Interviewer: We start with a minibinder against a DinB-like domain-containing protein from Bacillaceae.

Target: MGTLRQFNFSRSSTLRTLEKINENKWGQQPEGFSNTILWNAGHIFAVTEILLSKADSSYTIRQPEWTAFFAPGTSPTDWSVPPPSSKDILEALWDQKTRIREDFFGKTSQSAAESFSIGSHLMDTTSSLIQFATWHEGTHLGIIQALDKIIMIN

Starting design: MKRATRRGARILLETGLEMLDPSDPFFRELARFMMGEIKQQFGGKVTMEEMEEEFEKVYAEYLAR

Predicted structure:
């Protein structure tokens, strides 16, 4: 069960980092950037939900309305209504950690309901899709950590 | 590309490169995906061509270490 343990390790790191970031930083857009900590955290959640639904056709995407805020190609500059709060996103990320374990325990070697490719890199199993979600999360955690260091609130 | 955006892009590219393995047969495909994720942080302030140019500079520095 290394796939789920590694996902849990990655998500725990994300949650620990986010919980320490001052709430007032989440919505700030640094000079030269078009995005925020809040968008990146929501993006981790939304993309993971999409990948889980590709893995298992019975998986129901949580918070499907959040794709309007956080899917690839979205931006805080285009939001016409308030996004979910930092608290809502943290709760969703924590819940997602629990649900992945509950829904996928013992099932990670199964063929994906819908494969996903990056160029010639094919991901056609539940394990490969969850491992990609883990890698994707790490990329955005790095972005969040950089934004946290750049943003000054004092 | 403006100076503040270039500075931000390089920070994110350096961090993201640590998530990649140059010996991986899919390295270039994953690097391009990563560059797309990083570009989303800057929107229209940087083109994909500019991002790729910055990546090659960061990668050359990484290899020289």

How does it sit?

Designer: Its first two helices lie across the target's W135 to I143 helical stretch. Binder F33 packs against target I118, F132 and W135, while binder E37 hydrogen-bonds to target H43, H136 and H140. Binder Q40 to K45 follow the target's G32 to N35 loop. All structures and binding changes here are computed, not measured.

Interviewer: Evaluate the binder changes A4K and Q41S: better, worse or equivalent?

Designer: A worse binder, by prediction. K4 adds a salt bridge to target E31, but the short S41 loses glutamine's packing on target F33 and I143 and its hydrogen bond to N40. That loss may outweigh the gain.

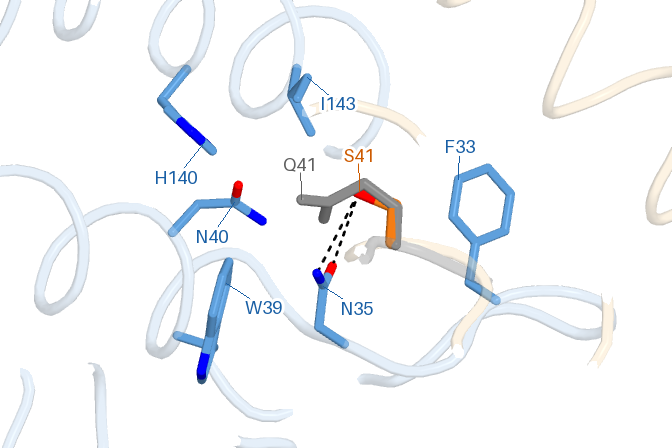
Q41S near target F33, N35, N40 and I143, with the old side chain gray, the new one orange and target residues blue. Here and below, any dashes link polar atoms that lie close in one sampled model; only those that persist from model to model count as bonds in the text.

Interviewer: Rate M19I, E29Q, E37S and K45M as positive, negative or null for affinity.

Designer: Strongly negative, most likely, with no reliable bound structure. The original residues hydrogen-bond to target W135, S120, the three histidines and S34, respectively. Serine is probably too short to bridge those histidines, but no change can be blamed alone.

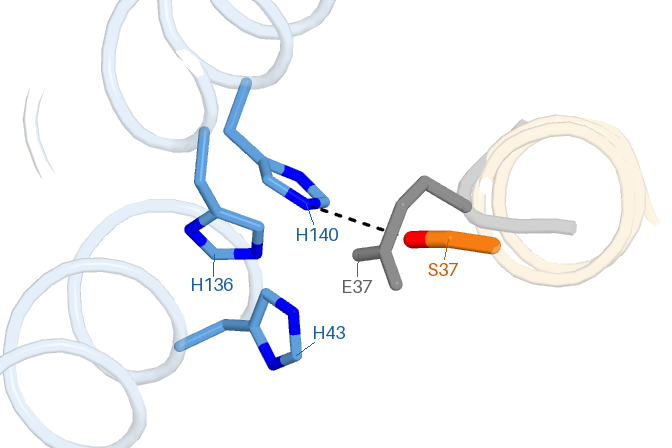
E37S beside target H43, H136 and H140.

Interviewer: Is the mutant with G8W, E29Y, M34L and Q41T an improvement or a regression?

Designer: A large predicted regression, and its placement is uncertain. Tryptophan adds bulk near target F33, tyrosine replaces a hydrogen-bond partner of target S120, and threonine shortens position 41. Any of these could matter.

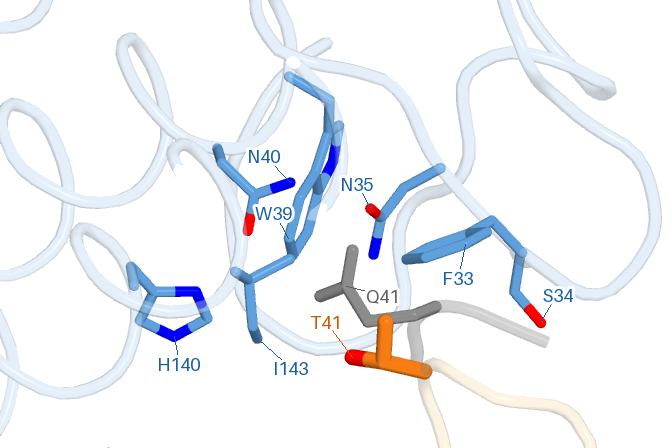
Q41T near target F33, S34, N35 and N40.

Interviewer: Does M19P make a better, worse or equivalent binder?

Designer: Far worse, as predicted, with no convincing fit. M19 packs on target G138 and makes a backbone hydrogen bond to W135. Proline probably distorts this end of the first helix.

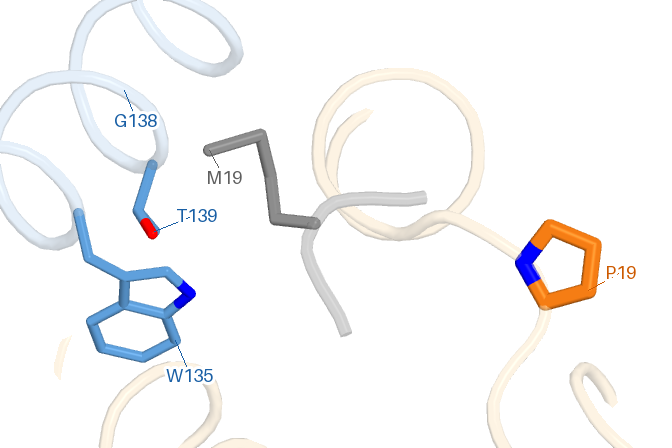
M19P laid onto the earlier design's pose, beside target W135, G138 and T139.

Interviewer: How would you rate L20G for affinity?

Designer: Negative, most likely. Loop residue L20 rests on target W135, and glycine makes no lasting contact. Losing that hydrophobic cover while loosening the loop could explain it.

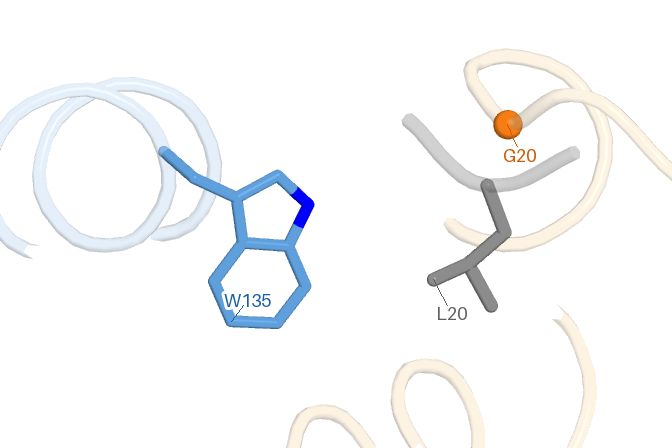
L20G beside target W135.

Interviewer: Does Q41L improve on the running best, or regress?

Designer: It regresses sharply in the prediction, leaving no dependable complex. Leucine is similar in size to glutamine but cannot replace its hydrogen bond to target N40. This spot seems to need polarity as well as reach.

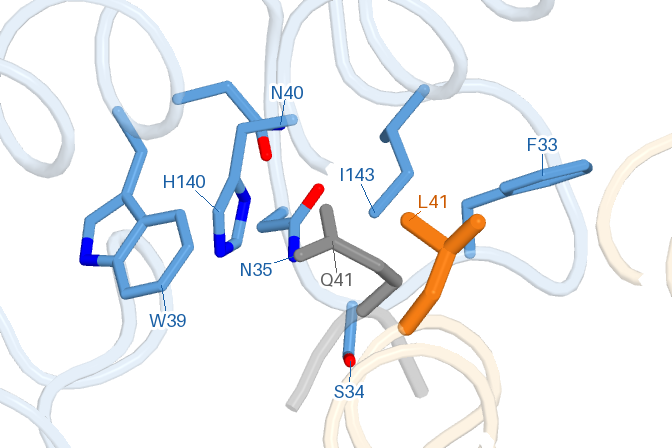
Q41L near target F33, N35, N40 and I143.

Interviewer: Evaluate F42L.

Designer: A worse predicted binder. Leucine still touches target F33 but loses the backbone hydrogen bond to S34, which binder Q40 and G43 now engage. The aromatic ring may help seat this segment.

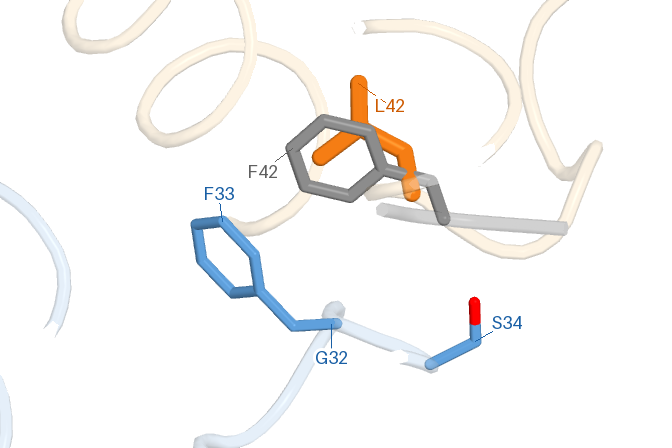
F42L beside target G32, F33 and S34.

Interviewer: Is E37Y positive, negative or null?

Designer: Strongly negative, most likely, and no binding arrangement is credible. Glutamate's compact carboxylate reaches target H43, H136 and H140 together, which a bulky, neutral ring probably cannot do.

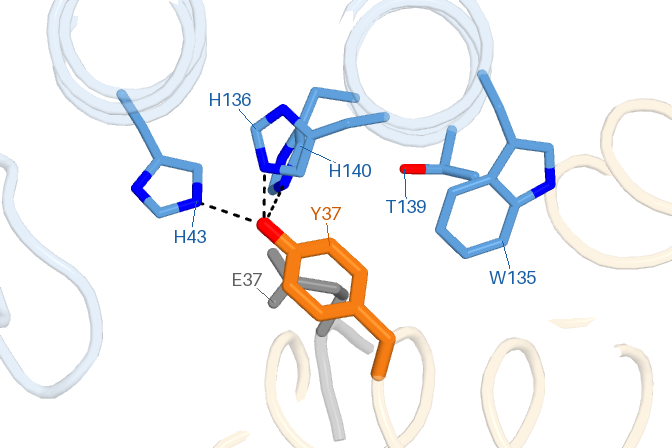
E37Y among target H43, H136 and H140.

Interviewer: Is the binder's F33Y an improvement or a regression?

Designer: A predicted improvement, and the new running best. Tyrosine keeps the packing on target I118, F132 and W135 and also reaches H136. No new hydrogen bond appears, so fuller packing may be the reason.

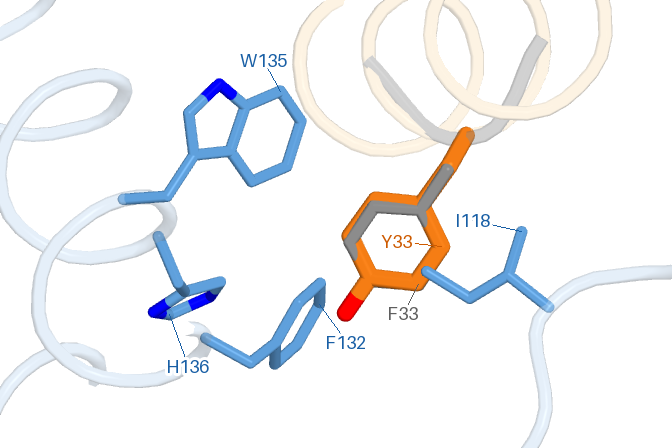
F33Y among target I118, F132, W135 and H136.

Interviewer: With I11L and E29D, is it better, worse or equivalent?

Designer: Better, by prediction, and both are kept. L11 settles against target A146 and I150, which isoleucine only grazes. The shorter D29 retains the hydrogen bonds to target S120 and packs on I118. Either could contribute.

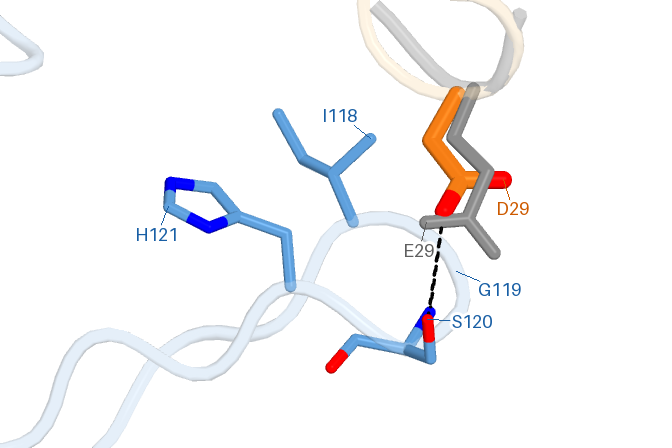
E29D beside target I118, G119, S120 and H121.

Interviewer: Rate L30M for affinity.

Designer: Positive, most likely, so it carries forward. In the second helix, leucine touches target W135, while methionine also reaches I118. A longer, flexible side chain seems to fill this hydrophobic patch better.

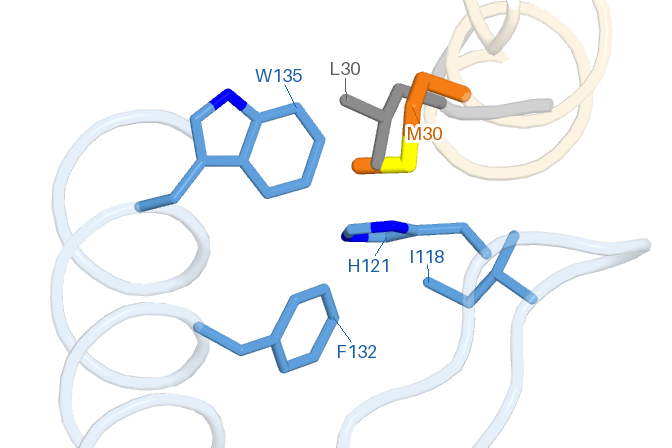
L30M near target I118, F132 and W135.

Interviewer: Do R3E, E14R, T15V and E53A together bring improvement or regression?

Designer: A predicted improvement, and all are kept. Only V15 makes steady contact, on target G142, whose lack of a side chain may suit a small hydrophobic partner. The others alter charge without contacting the target, so the credit cannot be assigned.

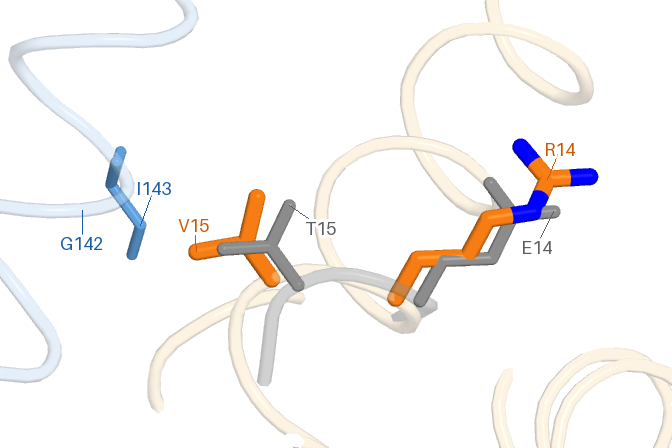
T15V and E14R, with target G142 and I143.

Interviewer: Evaluate R7E, F26S, M30Y and I38V.

Designer: A better predicted binder, which becomes the running best. Y30 keeps methionine's packing on target I118, F132 and W135 and adds a hydrogen bond to H121, as does S26. E7 and V38 make no lasting contact. Pairing with H121 plausibly helps, though no change is isolated.

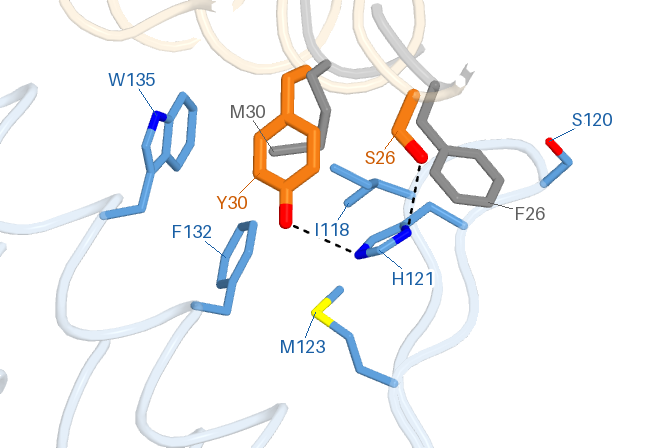
M30Y and F26S around target I118, H121, F132 and W135.

Interviewer: Are L11T and D29E positive, negative or null?

Designer: Null, most likely, so the running best stays. T11 lets go of target A146. E29 keeps a hydrogen bond to target S120 and packs on H121, but loses the bonds to their backbones. The contacts don't explain why so little changes overall.

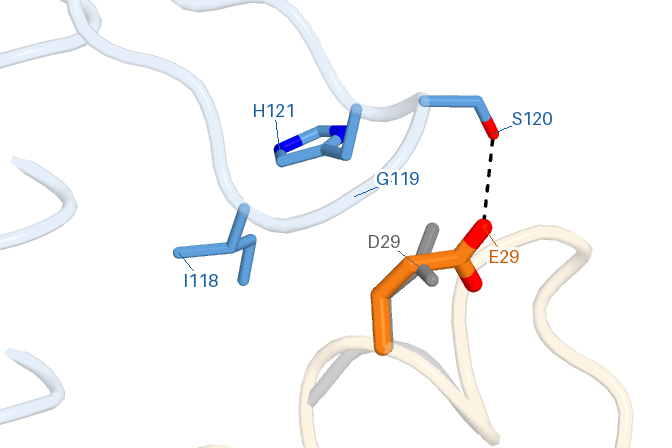
D29E beside target I118, G119, S120 and H121.

Interviewer: Is the G8F and M34Y mutant an improvement or a regression?

Designer: A large predicted regression. F8 gains packing on target F33 and I150, and Y34 adds T139 to its W135 contact. Yet binder A4 and T5 lose target E31 and G32, so the extra bulk may displace the start of the first helix.

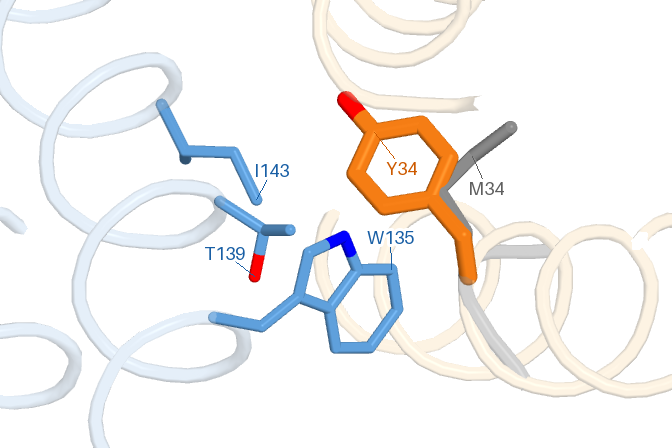
M34Y near target W135, T139 and I143.

Interviewer: Evaluate Y30G with Y33W.

Designer: A far worse binder, by prediction. W33 keeps its aromatic packing and adds target F116, but G30 gives up the H121 hydrogen bond and nearly all its packing. Glycine also destabilizes helices, so I suspect it, though tryptophan isn't cleared.

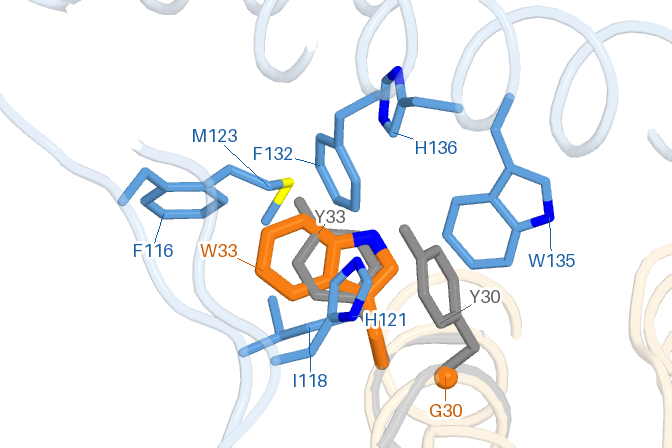
Y33W and Y30G among target F116, I118, H121, F132 and W135.

Interviewer: Rate L11A, D29E, Y30Q and E37G.

Designer: Strongly negative, most likely. G37 loses the target histidines, Q30 keeps only W135, and A11 leaves A146. E29 still bonds to target S120, but binder S26 loses H121. Weakening several anchors at once probably accounts for it.

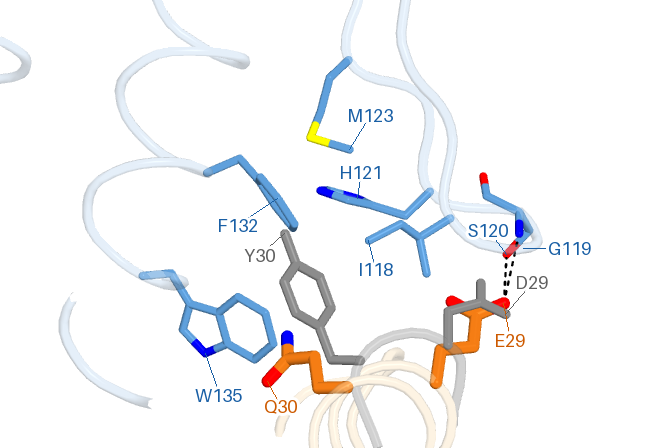
D29E and Y30Q near target I118, S120, H121 and W135.

Interviewer: On the present running best, is F42L an improvement or a regression?

Designer: A predicted regression again. Leucine keeps target F33 but loses G32 and the backbone bond to S34, and binder T5 and K45 also slip from that loop. Phenylalanine appears to support its neighbours' contacts.

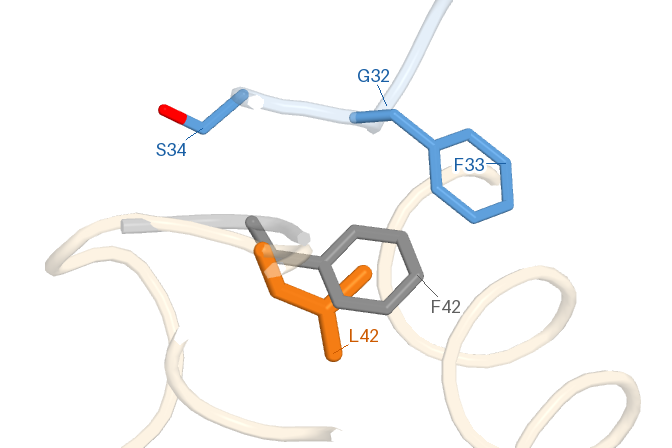
F42L against target G32, F33 and S34.

Interviewer: Which design is best overall?

Designer: The one reached with R7E, F26S, M30Y and I38V, which also carries R3E, I11L, E14R, T15V, E29D, F33Y and E53A. It is predicted to bind far better than the start, with a confidently modelled interface.

Final design: MKEATREGARLLLRVGLEMLDPSDPSFRDYARYMMGEVKQQFGGKVTMEEMEAEFEKVYAEYLAR

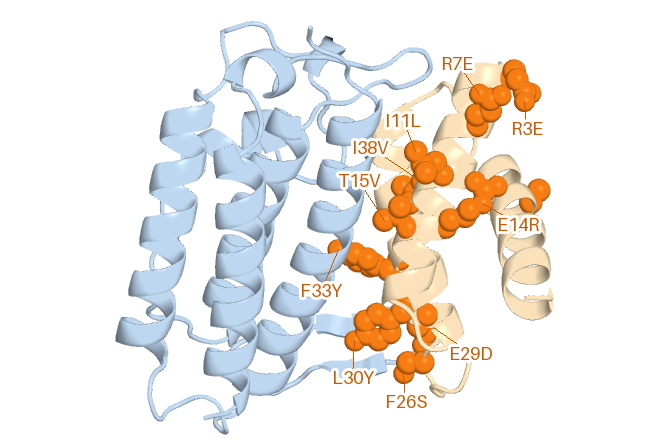
The final complex, with the target pale blue, the binder pale orange and side chains that differ from the start as orange spheres.

Interviewer: What does this target want from a binder?

Designer: The predictions favor glutamate at binder position 37, facing target H43, H136 and H140, and tyrosines at 30 and 33, covering target I118, F132 and W135. Along the target's G32 to N35 loop, they favor glutamine at 41 and phenylalanine at 42. Binder M19 and L20 should stay against target W135.

With less direct support, they favor serine at 26 for target H121, an acidic residue at 29 for target S120, and valine at 15 over target G142. Leucine at 11 fits but seems dispensable.

They disfavor proline at 19, glycine at 20, and every replacement tried at 37, 41 and 42. Adding aromatics at 8 and 34 together, or pairing glycine at 30 with tryptophan at 33, also fares badly, so new contacts seem to help only when the existing anchors survive.